Designing a minibinder against an actinomycete tautomerase

The target was a tautomerase from Actinomycetes, possibly a single domain of the full protein. The site lay along a helix and the loop after it, where charged side chains, most of them positive, surrounded a phenylalanine and a nearby leucine.

Target sequence: MPTTKVETPLSDPLFEREVAKRLSFWWRQEGADLNHVLTRFADLPGHRVFSGPFPLGGAPGDDLATNLFAIVTCVVSHERDAAFRRRYALAVRAALGTRIPVDRIFVSFEPTDPADHFTPGTAWAEPSEETL

Starting design, a helical minibinder of 89 residues: SRRRRKREMKRKYKEIEKLLKLSEKYVEEEGIDDQDYREMKMLYDYLFPDDFDPDNPNEQQLSDAEDLYEVILWLIKNNPKLRDFIRRQ

Backbone model:
Amino acid sequence: MPTTKVETPLSDPLFEREVAKRLSFWWRQEGADLNHVLTRFADLPGHRVFSGPFPLGGAPGDDLATNLFAIVTCVVSHERDAAFRRRYALAVRAALGTRIPVDRIFVSFEPTDPADHFTPGTAWAEPSEETL
Amino acid sequence: SRRRRKREMKRKYKEIEKLLKLSEKYVEEEGIDDQDYREMKMLYDYLFPDDFDPDNPNEQQLSDAEDLYEVILWLIKNNPKLRDFIRRQ
Repeated sequence: MPTTKVETPLSDPLFEREVAKRLSFWWRQEGADLNHVLTRFADLPGHRVFSGPFPLGGAPGDDLATNLFAIVTCVVSHERDAAFRRRYALAVRAALGTRIPVDRIFVSFEPTDPADHFTPGTAWAEPSEETL
Repeated sequence: SRRRRKREMKRKYKEIEKLLKLSEKYVEEEGIDDQDYREMKMLYDYLFPDDFDPDNPNEQQLSDAEDLYEVILWLIKNNPKLRDFIRRQ
């Protein structure tokens, strides 16, 4: 189940809806079911994130709108290769880049095994051992 | 550029309605439960509620029409029976 976590000081429900739609439709056109695609946003104050010794959110008291950034973690199947991950990272950058400068969007991937994902509406049966 | 985007959105929205109507006709004539049609309809109803005015779309609705059009084309491409039915119309 592909999951994209976006950590950012930007809090705008309409922007979040647009990003979630764009990423979900990207996954759909890669063959994923819409109900298996999650996009979540989490607040991340800029004074708690550092690039080297420098806070990404700027000095205390700086305007949030001028120091926007995003830390993005993409949980995807380990079966997706580097070319796929690059294409998705570019889609993430394009979606977030409407509001966040692209050189302040940091994307990383956490490979996962789809068999370790338990979603609503699926049977949580014991995995088959046929591939042993 | 805004005027060009509005004309393109209206064209894409009109094509979306045409493709939905043809897909509905396919479902009715074949007497089947086609999951791709259900998905198209669900997305359309979500993105364009009854009070939508295609002559005065906002920026979100311009984006919604562009994105939905591409998803509908993809769904039809990957549903050969529906695709062939639409081509015969």

All structures and binding effects described here were predicted by computer, and none is an experimental finding.

At the start, the binder met the site with its second and third helices. Its L43 and V71 lay against target F25, and its W74 rested on target R28, Q29 and G31. Binder E39 formed a salt bridge with target R28, D64 with target R17 and K21, and D67 with target K21. Binder Q60 and S63 were hydrogen-bonded to target E18. Each candidate was made from the best design so far and compared with it.

The first candidate, V71R, was expected to be a far weaker binder. Valine had lain against target F25 and Q29, whereas the arginine variant could not be placed reliably. A long, positive side chain probably suited neither the nonpolar contact nor the nearby target R28. Valine stayed.

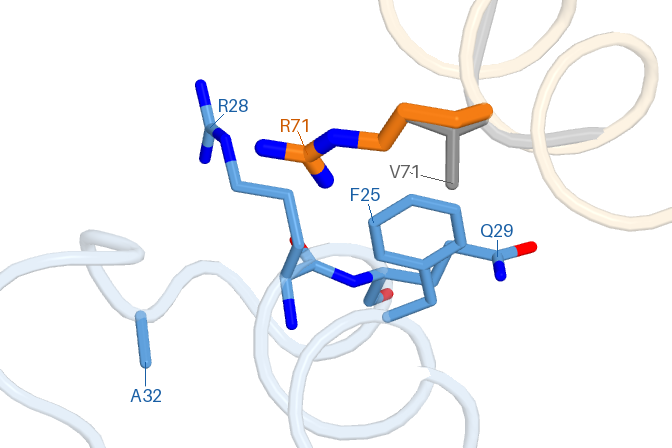
Binder mutation V71R, with the old side chain in gray, the new one in orange, and target F25, R28, Q29 and A32 in blue. Here and below, any dashes link polar atoms that lie close in one sampled model; some don't hold up in repeat predictions, and the text doesn't count them.

L43V and L47F together gave what was expected to be a stronger binder. On the second helix, L47 had only grazed target R17, K21 and F25, and the larger phenylalanine settled against them. The smaller V43 kept target F25 but let go of target L34. Binder Q35 and E39 gained hydrogen bonds to the target loop, while Q60 and W74 lost theirs to the target helix. Neither mutation could be credited alone, and both were carried forward.

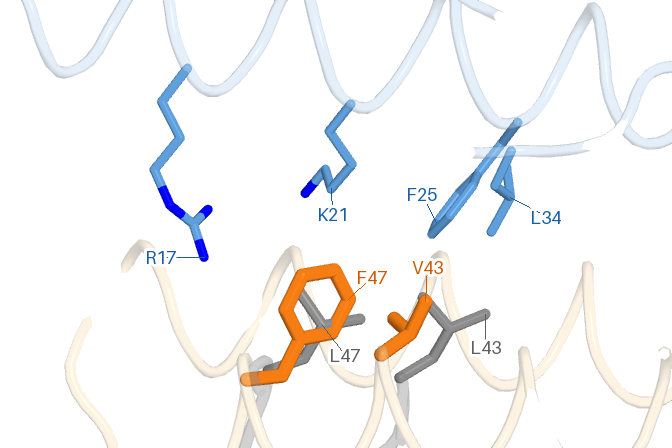
Binder mutations L47F and L43V with target R17, K21, F25 and L34.

Next came V71L, also expected to be a stronger binder. By this stage valine touched only target F25, and leucine reached target R28 as well. Its extra length probably covered more nonpolar surface without adding the charge that arginine had brought. This became the best design so far.

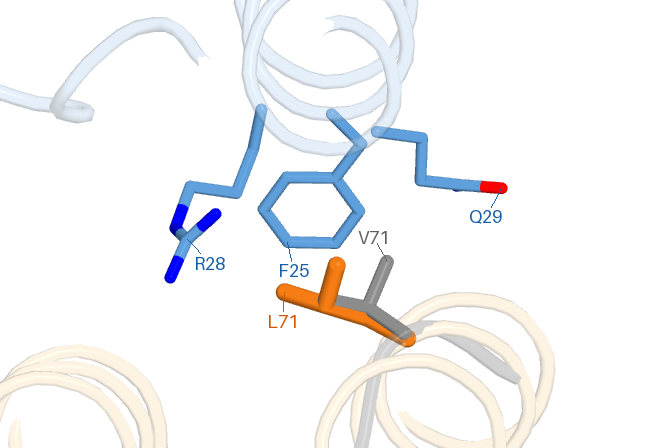
Binder mutation V71L beside target F25, R28 and Q29.

With D36W, D67I and L75Q, the design was expected to be a much weaker binder, and it was dropped. Binder D36 and D67 had formed salt bridges with target R28 and K21 respectively, and L75 had leaned on target R28. The variant had no dependable binding geometry, so the loss of those charge pairs was only a plausible cause.

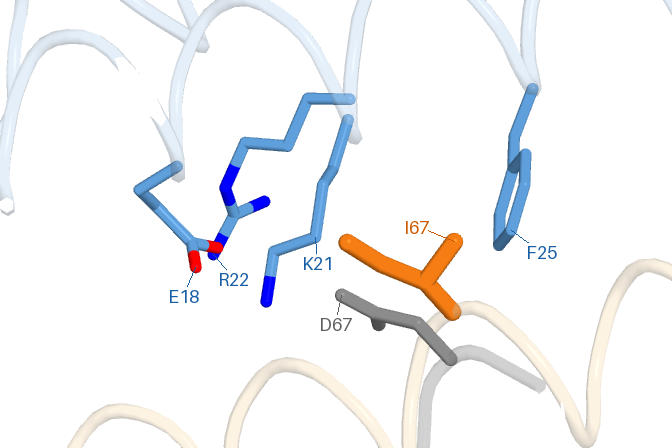
Binder mutation D67I with target E18, K21, R22 and F25.

A candidate combining Q60L, D67Y and L71V was expected to be a far weaker binder. L60 added contact with target L14, and Y67 traded the salt bridge with target K21 for hydrogen bonds to that residue's backbone and to target S24. However, V71 fell short of target R28, binder Y46 lost target R17, and F47 lost target F25. The new contacts apparently did not repay the losses, and none of the mutations was kept.

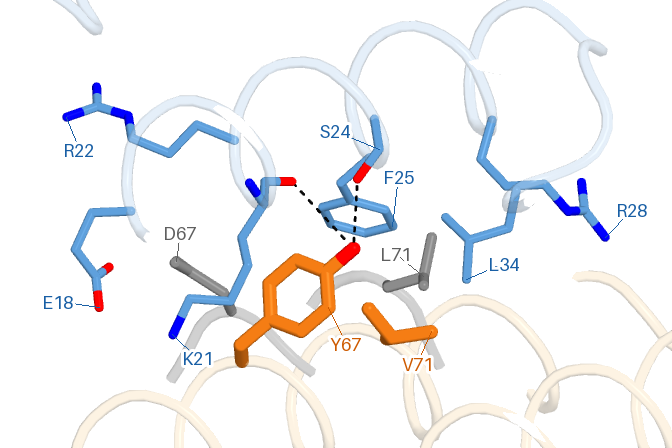
Binder mutations D67Y and L71V among target residues including K21, S24, F25 and R28.

R87E left the expected binding about the same. This position on the fourth helix made no lasting contact with the target before or after, which probably explained why reversing its charge mattered so little. Arginine was retained.

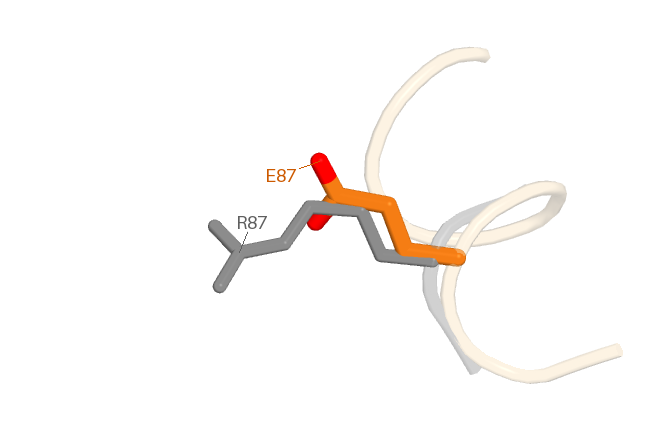
Binder mutation R87E, with no target residue close enough to draw.

D36G, L68F and L71A were expected to make a much weaker binder, and were discarded. Glycine removed the acid that had paired with target R28, alanine cut back the side chain lying on target F25 and R28, and phenylalanine added bulk where L68 had only brushed target F25. No reliable complex emerged, and any of these changes could have contributed.

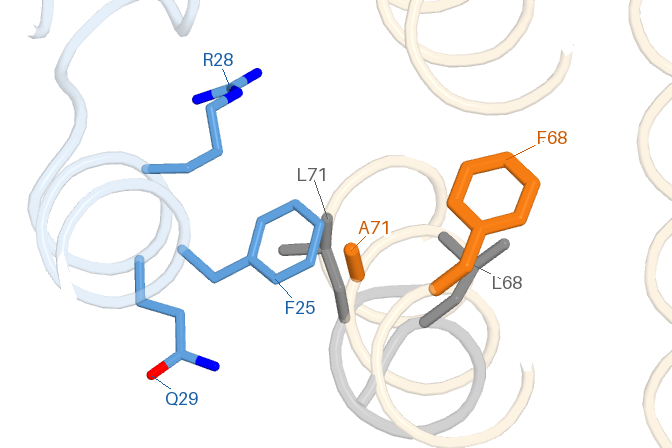
Binder mutations L71A and L68F near target F25, R28 and Q29.

The K6L candidate was expected to be about as strong a binder as the best design so far. Neither lysine nor leucine at this spot on the first helix touched the target consistently, and the mutation was not adopted.

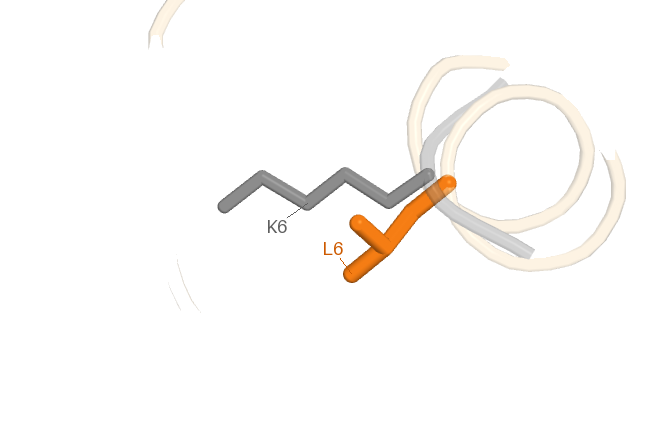
Binder mutation K6L, with no target residue within drawing range.

After F47Y, Q60H and S63Y, a far weaker binder was expected. F47 had covered target R17, K21 and F25, Q60 had touched target R17, and S63 had hydrogen-bonded to target E18 and K21. Replacing a small serine with tyrosine may have crowded this end of the site, but the variant's placement was too uncertain to tell. It was set aside.

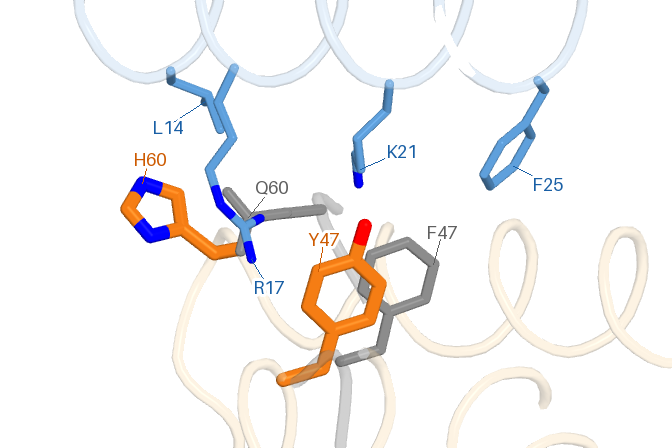
Binder mutations F47Y and Q60H with target L14, R17, K21 and F25.

The combination of E39R, D67N and L68E was likewise expected to be a much weaker binder. It put a positive charge where E39 had paired with target R28, neutralized a partner of target K21, and brought an acid near target F25. Each change was chemically suspect, though no trustworthy structure showed which mattered. The best design so far stood.

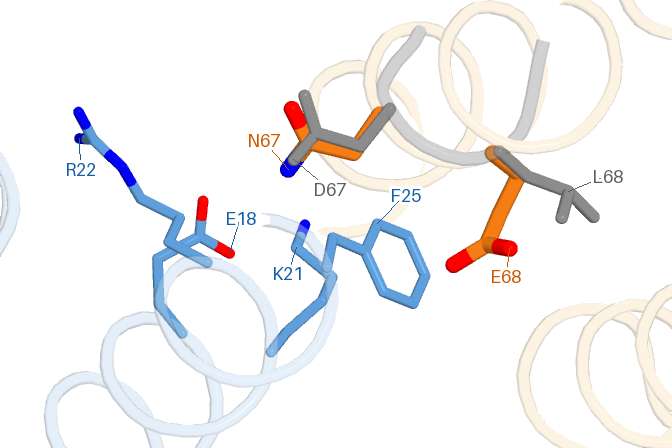
Binder mutations D67N and L68E with target E18, K21, R22 and F25.

Q60D, S63N and L71M yielded a candidate expected to be a far weaker binder, and it too was dropped. Methionine touched target F25 and R28 as leucine had. D60, however, lost the contact with target R17, and N63 merely skimmed target K21, without serine's hydrogen bonds to target E18 and K21. The contacts pointed toward those losses, although a cost from methionine could not be excluded.

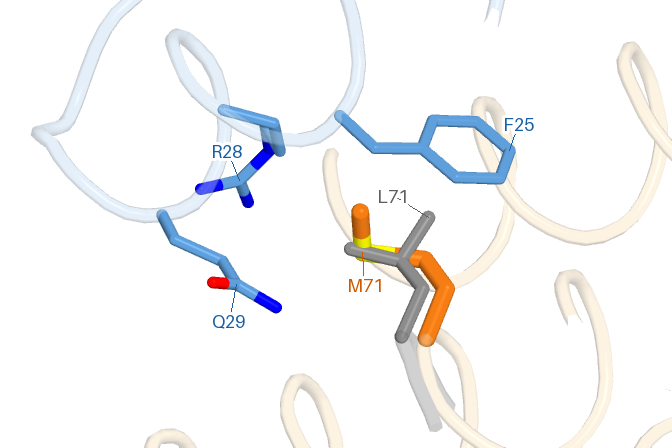
Binder mutation L71M beside target F25, R28 and Q29.

A much weaker binder was expected from Y46E, D67F and L71F. E46 gave up tyrosine's hydrogen bond and packing with target R17, and F67 stayed against target K21 and F25 but could form no salt bridge. F71 extended to target L34, yet binder F47 slipped off target F25 and L75 off target R28. Aromatic bulk seemed a poor substitute for the polar contacts, and nothing was carried forward.

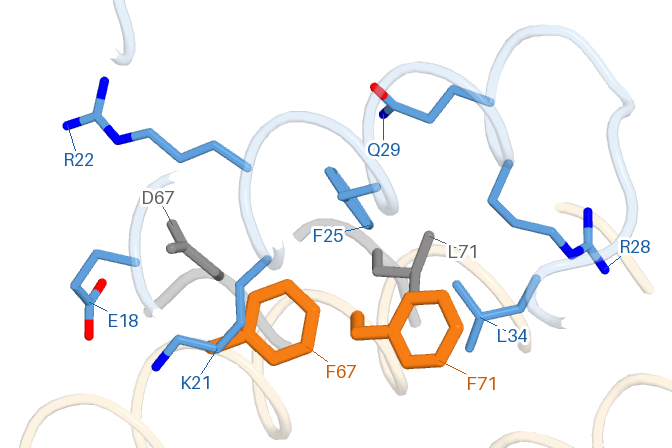
Binder mutations D67F and L71F among target residues including K21, F25, R28 and L34.

The candidate bearing E39K, V43Y and L75Y was expected to be a far weaker binder and was passed over. E39 had paired with target R28 and hydrogen-bonded to the backbone of target L34, while V43 and L75 had touched target F25 and R28 respectively. Charge repulsion and crowding by the tyrosines were both possible, but no convincing arrangement of the complex was found.

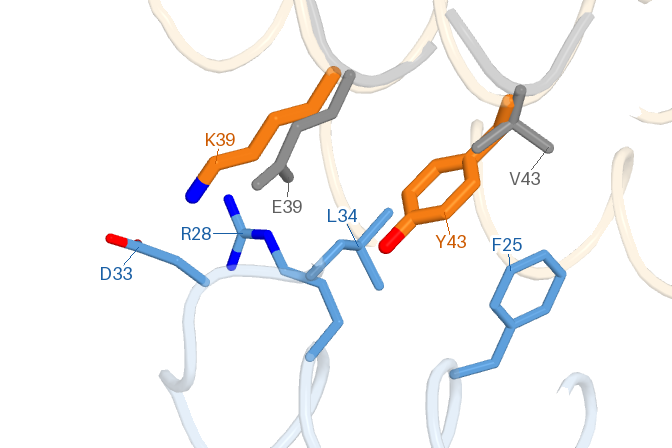
Binder mutations E39K and V43Y with target F25, R28, D33 and L34.

With F47Q, expected binding was essentially unchanged. Glutamine only brushed target R17, K21 and F25, where phenylalanine had fitted closely, so the contacts did not explain the result. It did suggest that the ring was not essential, a further reason not to credit the earlier gain to L47F alone. F47 remained in place.

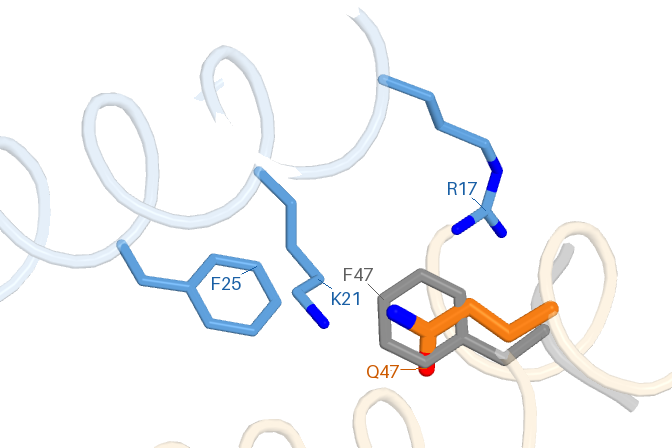
Binder mutation F47Q next to target R17, K21 and F25.

Pairing E39R with F47L was expected to give a much weaker binder. The variant, which was not kept, had no well-defined position on the target. Since position 47 had accommodated leucine at the start and glutamine later, the likelier cause was the arginine, which replaced the salt bridge to target R28 with a like charge.

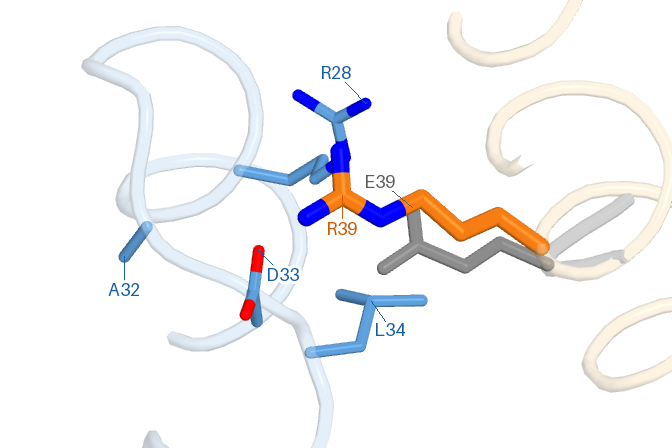
Binder mutation E39R with target R28, A32, D33 and L34.

On its own, D67Y was expected to make a weaker binder. Tyrosine still lay against target K21 and F25, but a backbone hydrogen bond replaced the salt bridge to that lysine. Although binder W74 gained contact with target F25, binder Y46, F47 and L71 lost their packing against target R17, F25 and R28 respectively. Both the lost charge and the disturbed neighbors may have mattered. Aspartate stayed.

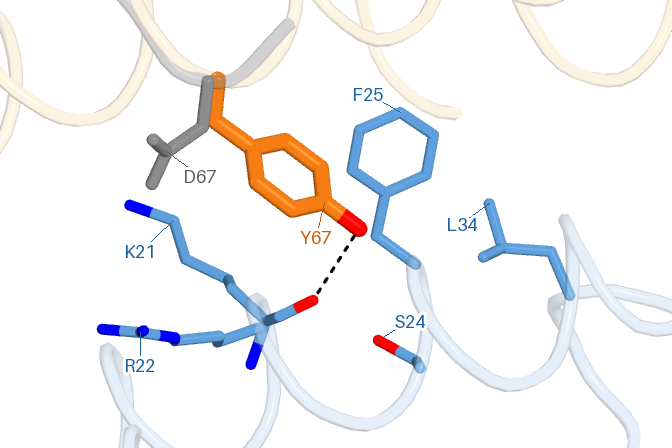
Binder mutation D67Y with target K21, R22, S24, F25 and L34.

Q35K, P57M and L75M produced a candidate expected to be a stronger binder, and they were kept. K35 turned a hydrogen bond with target D33 into a salt bridge, despite sitting near the positive target R28. M75 lay against target R28 as leucine had, and loop position 57 made no lasting target contact in either form. The salt bridge was the most visible explanation, but no candidate isolated it.

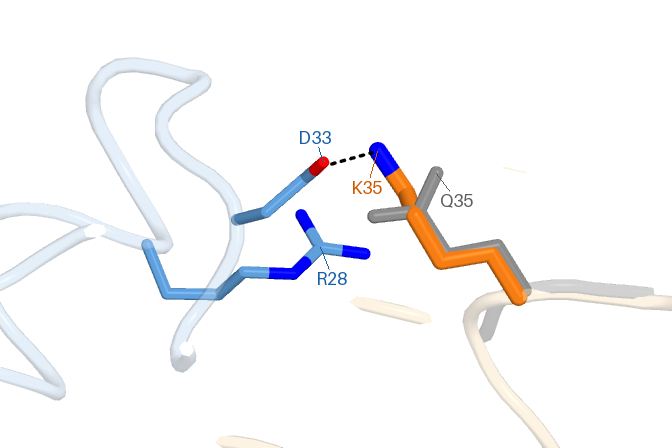
Binder mutation Q35K with target R28 and D33.

That candidate was the best overall. It carried Q35K, L43V, L47F, P57M, V71L and L75M, had a confidently modelled interface, and was expected to be a far stronger binder than the starting design.

Final design: SRRRRKREMKRKYKEIEKLLKLSEKYVEEEGIDDKDYREMKMVYDYFFPDDFDPDNMNEQQLSDAEDLYELILWMIKNNPKLRDFIRRQ

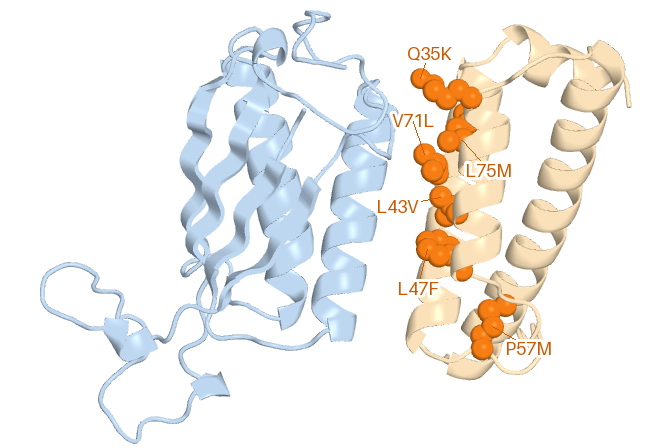
The whole final complex, with the target in pale blue, the binder in pale orange, and side chains that differ from the start as orange spheres.

Against this target, the predictions favored a nonpolar patch over target F25, ringed by partners for the surrounding charges. Leucine at binder position 71, reaching target F25 and R28, was the only improvement traced to a single mutation. Binder V43, F47 and M75 completed the patch, although position 47 tolerated glutamine. Around it, the favored designs kept acids at 36 and 39 for target R28, and at 64 and 67 for target K21, though D64 was never varied. They also kept Y46 and Q60 against target R17 and a small hydrogen-bonding serine at 63, while lysine at 35 appeared to suit target D33. Most of these preferences rested on grouped mutations and were correspondingly less certain.

The predictions disfavored arginine at binder position 71, tyrosine at 67, and every combination that put a positive charge at 39, removed the acid at 36 or 67, or replaced S63. Single mutations away from the interface made little predicted difference. The favored approach was to extend nonpolar contact modestly while leaving the surrounding salt bridges intact.